Side-chain requirements of a minibinder against a bacterial deaminase-reductase domain

A surface that mixes hydrocarbon side chains with charged groups and exposed backbone poses a problem of balance: a binder must shield the nonpolar parts from water without leaving buried polar groups unpartnered. The site considered here is of this kind and belongs to a bacterial bifunctional deaminase-reductase C-terminal domain-containing protein from unclassified Acidobacteriota.

Target sequence: MRSSTSNPHPIFLEEWRAFVAKKEAEAVSAALWPLTTETDEHPIDAVAIGNDWTRKLFGGDFYLSPPSGADLPSTSLVFVQSRDGNTGASNPSTLGAGDTDKHLIYEGLSRVAADAVMAGAQTVRGGKIVLSTWHPELVALRASLGLARHPIQIVATLRGMPFDDSLMLNLPDLRVVLLTIPSWLALMHDQLVSRPWVTPVLMDTPADLAGAFRQLRRLGIERISCIGGRTLARQLIDAGLIQNLYLTTSPKAGGEPGTPLYPTPIHAPVVVRKHGTGPETGVTFEELDLRPIRPSSPT

Starting sequence of the 75-residue helical minibinder: MTKYDKVFEVAKEQIEEYLKEHPESLEDFIKFLRDEIKGYKKFVKEHPEYKEFSKELKKMIKKLEKFLKELEKLR

Predicted starting complex, target first:
Amino acid sequence: MRSSTSNPHPIFLEEWRAFVAKKEAEAVSAALWPLTTETDEHPIDAVAIGNDWTRKLFGGDFYLSPPSGADLPSTSLVFVQSRDGNTGASNPSTLGAGDTDKHLIYEGLSRVAADAVMAGAQTVRGGKIVLSTWHPELVALRASLGLARHPIQIVATLRGMPFDDSLMLNLPDLRVVLLTIPSWLALMHDQLVSRPWVTPVLMDTPADLAGAFRQLRRLGIERISCIGGRTLARQLIDAGLIQNLYLTTSPKAGGEPGTPLYPTPIHAPVVVRKHGTGPETGVTFEELDLRPIRPSSPT
Amino acid sequence: MTKYDKVFEVAKEQIEEYLKEHPESLEDFIKFLRDEIKGYKKFVKEHPEYKEFSKELKKMIKKLEKFLKELEKLR
């Protein structure tokens, strides 16, 4: 029996098809430019991946983020900043990092091997957004690693959110995890029971990200790519949950003044530095190893 | 163990830990589990096109029903 007038399970298939078509067309049509290498130093425990296409453009292998330990995911941050060091923009394209950053760094290096992609609720709210790989070479690389077509979508929401205005929350073919606190779980109850593909993960307090990350690991999430925003990123850095940062710097001044990724300079080893070519000359890509700045456990 | 086995185990443990600190919430979680079971059964019935997901949901429903009975015994 079918009910055509009541739908406790909203499913956005037309919006999904349009979104996929747009993302695939953007990826295939983008002009990508090879990076040149200034520095490429890898930890002895780094795992190399790639295919001919990624190696040609990146100028070497992708190396997976270093391990975090048996009970935590390995988590990377990925960000773009203006020449001035600002990450805040009303339109992210005004920061000017170009299509190689978008497709090779965000979709490729940071995401292609990730079990999950993490964002704050403000990034997801009201948007037609699903965080995945779209370029055929990256889709193929991800498949060769034995990973699901789309990474799990992790949304950090400490204040709850309506589900009806987000694409990723209304697609049964996706897995979505909500990081939240128990009081907000009660407020989202009716939306959750109609969406069995959405899994809440509870924090004892808004500050207990480490506990939440142990639960993500128990769900089988070993590698996370986090795209921010800045508030979530800073909280993750302060909690010692980030292994490395992929930071792209545009040659253009801009962005909202006073919006650095982190309030003080990050003093971490730069293990990779590469430079854009052609129309992207002046763009700099860096990988910072954040493990040395992680808090030590006193014992 | 399937990926939904891990989802169930994490959810069960979180509810059990919460109830240790908040035993007054027992009836709220009994209602929550009943509503989840009903909603998941409705999804399976109304969306036969999701065959693989429905197989996993049927396994989850059985586990939720068992857990619901465990909570009802704590009344």

All structures and changes in binding described here are computed predictions, not experimental observations. Each mutant is made from and compared with the reference, the best design up to that point, and all substitutions are in the binder.

Carrying F to D at position 43, the binder is predicted to attach far less firmly. In the reference, F43 on helix 2 rests against target P172, P196 and W197. The mutant cannot be placed reliably on the target, so its contacts are unknown, but a short, charged aspartate is probably a poor partner for these nonpolar rings. F43 is retained.

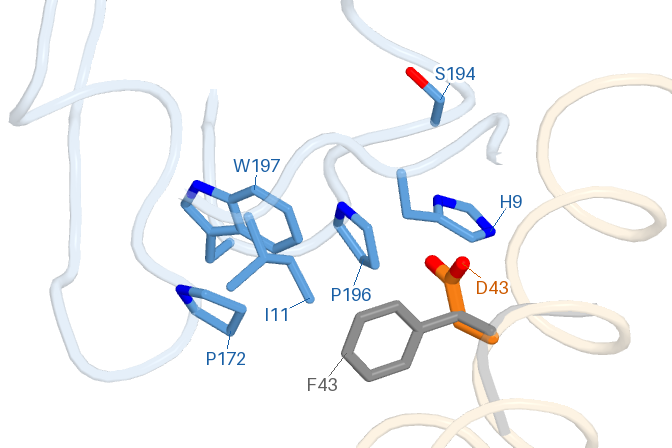
F to D at position 43, overlaid on the reference pose, with the old side chain gray, the new one orange and target residues, including P172, P196 and W197, blue. These views use one predicted model apiece and draw its polar contacts as dashes; the description keeps to bonds found in a majority of the models.

Under Q to I at position 14 together with F to D at position 43, computed affinity falls steeply. Q14 on helix 1 lies against target L202 and hydrogen bonds to its backbone, which an isoleucine side chain cannot do. Again no dependable pose emerges. Since the aspartate is very damaging alone, the effect of isoleucine cannot be read, and neither is kept.

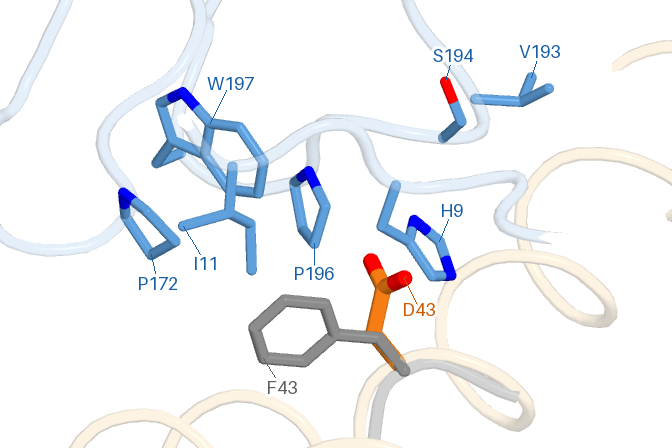
F to D at position 43 in the double mutant, overlaid on the reference pose near target P172, P196 and W197.

Following D to Y at position 28 and Y to H at position 40, predicted binding is greatly enhanced. Both lie on helix 2. Binder D28 has no stable contact, whereas Y28 reaches target A186, and H40 touches target P196 as the tyrosine does. The added nonpolar contact is a plausible cause, although neither substitution is tested alone. This mutant becomes the reference.

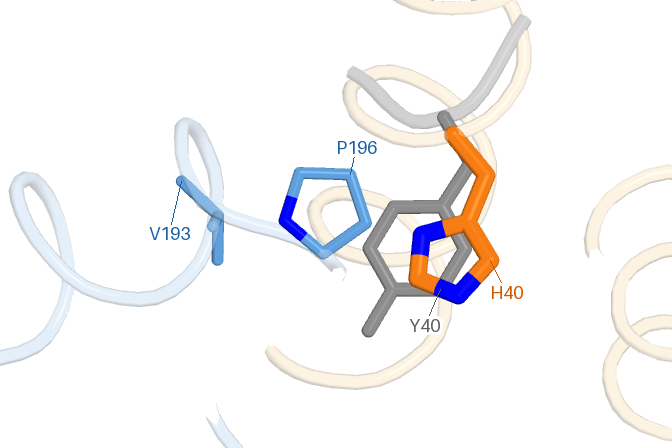
Y to H at position 40, beside target V193 and P196.

With F to Y at position 32, the binder is expected to hold the target more firmly. This helix 2 ring shifts from target L185 and H189 to H189 and V193, while binder E36 loses contact with V193. A hydroxyl may suit the partly polar surroundings of the histidine, but the exchange of contacts does not clearly explain the gain. Y32 is carried forward.

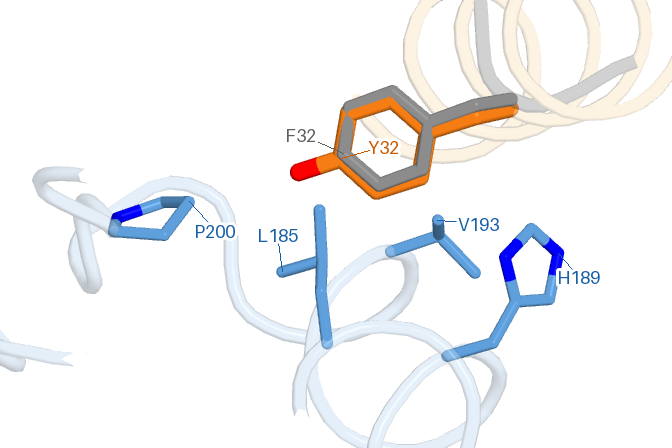
F to Y at position 32, with target L185, H189 and V193.

Under K to Y at position 3, modelled affinity rises. K3 on helix 1 lies against target R175, bringing two positive charges together. Tyrosine keeps that contact and adds target I152, so it probably both relieves repulsion and covers more nonpolar surface. Y3 joins the reference.

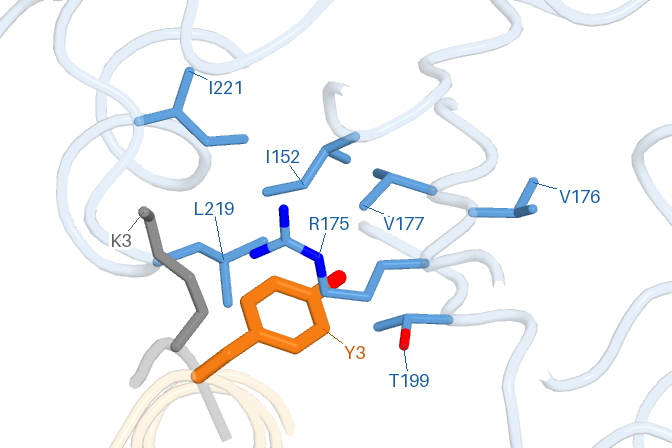
K to Y at position 3, with target residues including I152 and R175.

Following Y to R at position 32 and L to V at position 57, predicted binding is essentially unaltered. In the current reference, binder Y32 contacts target L185 and H189. Arginine preserves both contacts and adds a hydrogen bond to H189, while V57 on helix 3 still meets target P196. The conserved packing may account for the tie, though opposing effects could cancel. The reference stands.

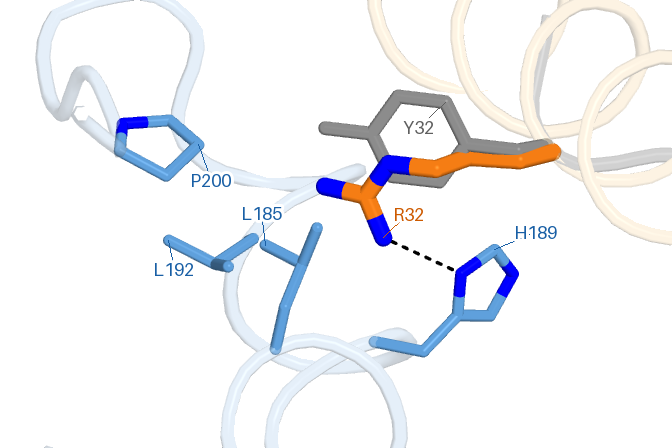
Y to R at position 32, near target L185, H189 and L192.

Carrying K to F at position 6 and F to V at position 53, the binder is predicted to attach less firmly. On helix 1, F6 adds target R218 to the lysine's contact with L219. On helix 3, however, V53 gives up the phenylalanine's packing against target P196 and W197 and only grazes P172 and D173. Valine's short reach is the likelier cause, although it is not isolated. Both substitutions are dropped.

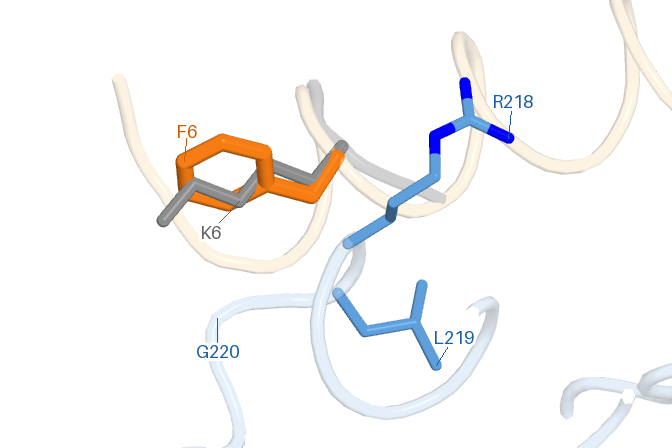
K to F at position 6, beside target R218, L219 and G220.

Under K to R at position 6 and V to A at position 10, computed affinity declines. Binder R6 maintains the contact with target L219 and extends to G220. V10, one turn along helix 1, nestles among target Q215, R218 and L219, whereas alanine scarcely reaches Q215 and L219. Lost packing at position 10 is a reasonable explanation, but a cost of replacing K6 cannot be excluded. The reference is unchanged.

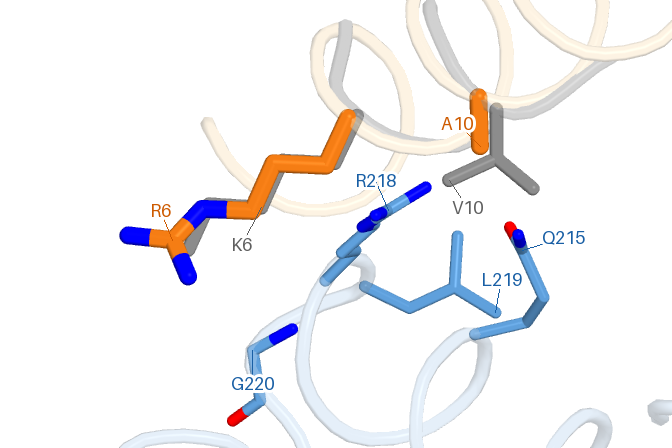
K to R at position 6 and V to A at position 10, with target Q215, R218, L219 and G220.

Following F to V at position 29 and F to R at position 43, modelled binding is sharply reduced. Binder position 29, on helix 2, loses a marginal contact with target L185. R43 still meets target P196 and W197 and hydrogen bonds to the backbone of S194, but it leaves P172. Elsewhere, binder Q14 loses its hydrogen bond to target L202, and binder Y28 parts from target A186. As with aspartate, a charged residue seems a poor replacement for the ring at position 43. The mutant is set aside.

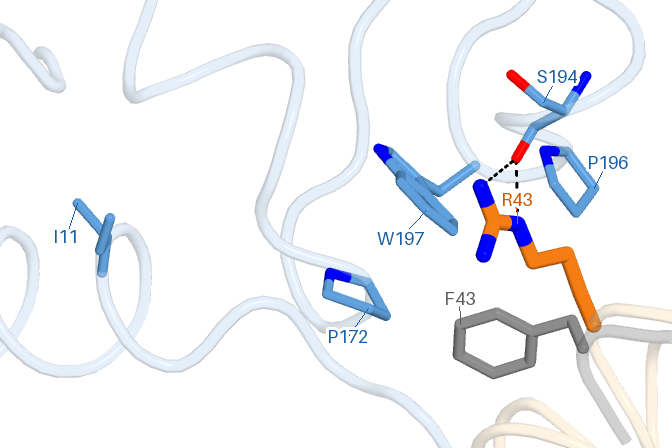
F to R at position 43, among target P172, S194, P196 and W197.

With D to S at position 35, the binder is expected to attach about as firmly as before. D35 on helix 2 touches and hydrogen bonds to target H189, while serine only brushes H189 and V193. The bond apparently contributes little net energy, perhaps because water competes for both partners. D35 stays.

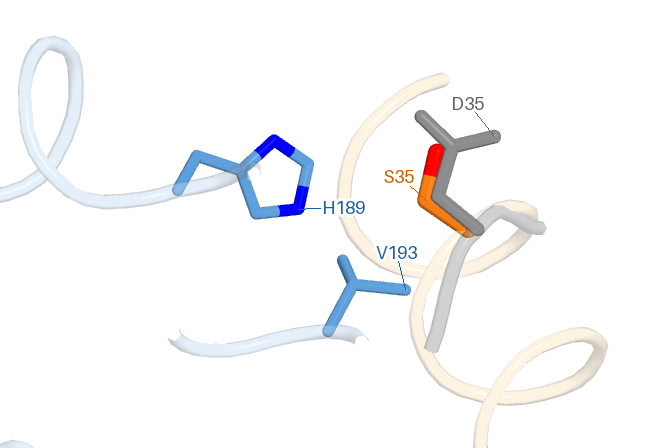
D to S at position 35, with target H189 and V193.

Under K to L at position 42 and F to L at position 53, predicted affinity hardly moves. K42 on helix 2 has no lasting contact, but leucine reaches target P8 and H9. That histidine also gains contacts with binder F43 and H47 and a hydrogen bond to the backbone of binder G39. Meanwhile L53 retains target W197 and loses P196. Gains and losses may offset each other, or both may be small. Neither substitution is adopted.

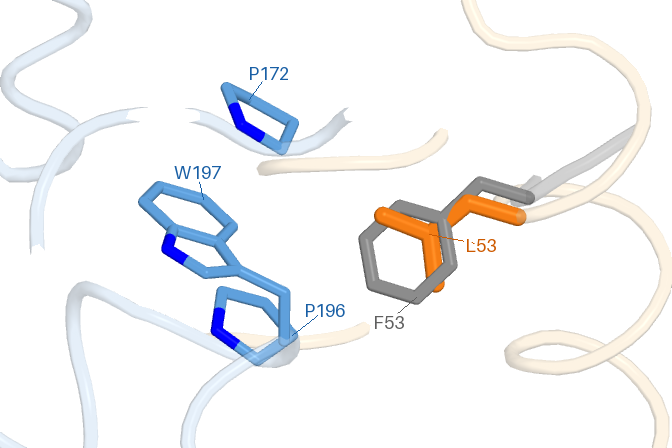
F to L at position 53, near target P172, P196 and W197.

Following F to M at position 53, computed binding is much the same. Methionine lies against target P196 and W197 just as phenylalanine does, suggesting that nonpolar reach matters here more than aromaticity. The reference keeps F53.

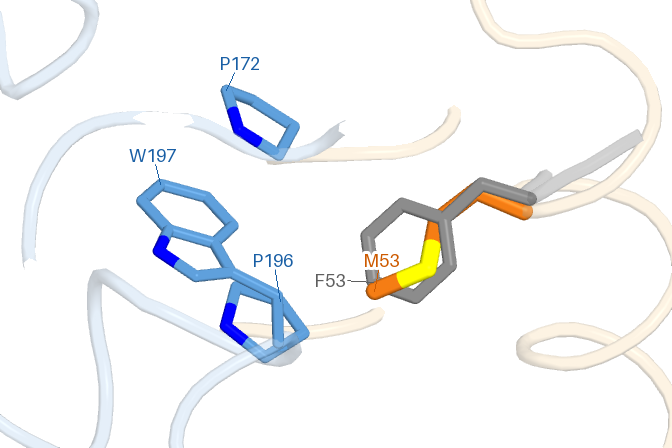
F to M at position 53, near target P172, P196 and W197.

Carrying F to V at position 29 alone, the binder is predicted to attach with about equal firmness. The faint contact with target L185 disappears, as does that between binder Y28 and target A186. This points to R43 as the source of the large loss in the earlier double mutant, and it weakens the idea that the A186 contact explains the gain from positions 28 and 40. F29 remains.

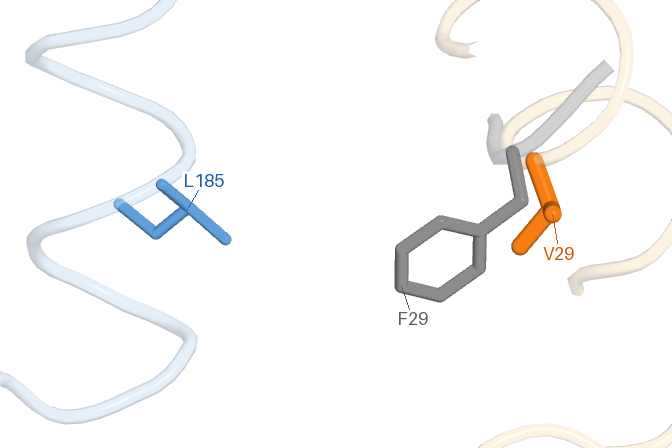
F to V at position 29, beside target L185.

Under E to Q at position 9, modelled affinity stays roughly level. Either side chain on helix 1 only skims target R218, so the negative charge probably contributes little. The substitution is not taken up.

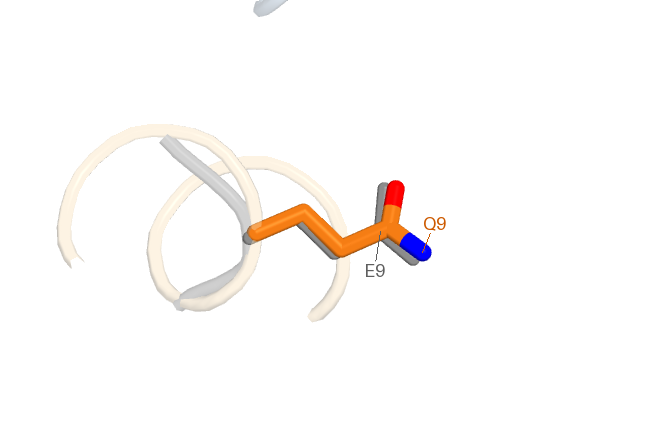
E to Q at position 9, with no target residue near enough to be drawn.

The best design overall combines K to Y at position 3, D to Y at position 28, F to Y at position 32 and Y to H at position 40. Its interface is modelled with confidence, and it is predicted to bind far more strongly than the starting design.

Final sequence: MTYYDKVFEVAKEQIEEYLKEHPESLEYFIKYLRDEIKGHKKFVKEHPEYKEFSKELKKMIKKLEKFLKELEKLR

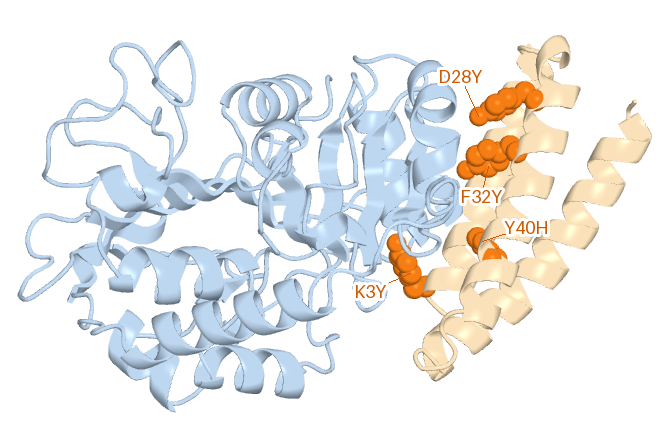
The final complex, with the target pale blue, the binder pale orange and the side chains that differ from the start as orange spheres.

The predictions favor, above all, nonpolar cover for the target loops bearing P172, P196 and W197. Binder position 43 is best left as phenylalanine, with either charge avoided, while position 53 accepts phenylalanine or methionine, possibly leucine, and probably not valine. On helix 1, they favor tyrosine over lysine at position 3, facing target I152 and R175, and apparently valine over alanine at position 10. Binder E13 forms a salt bridge with target R218 and binder Q14 hydrogen bonds to the backbone of target L202, although neither is tested separately.

On helix 2, the predictions favor Y28 and H40 as a pair, and at position 32 a large side chain with a polar tip, such as tyrosine, against target L185 and H189. Binder positions 9, 29 and 35 appear tolerant. Trading well-fitted nonpolar packing for an extra hydrogen bond or a peripheral contact is best avoided, since such additions do not reliably improve predicted binding.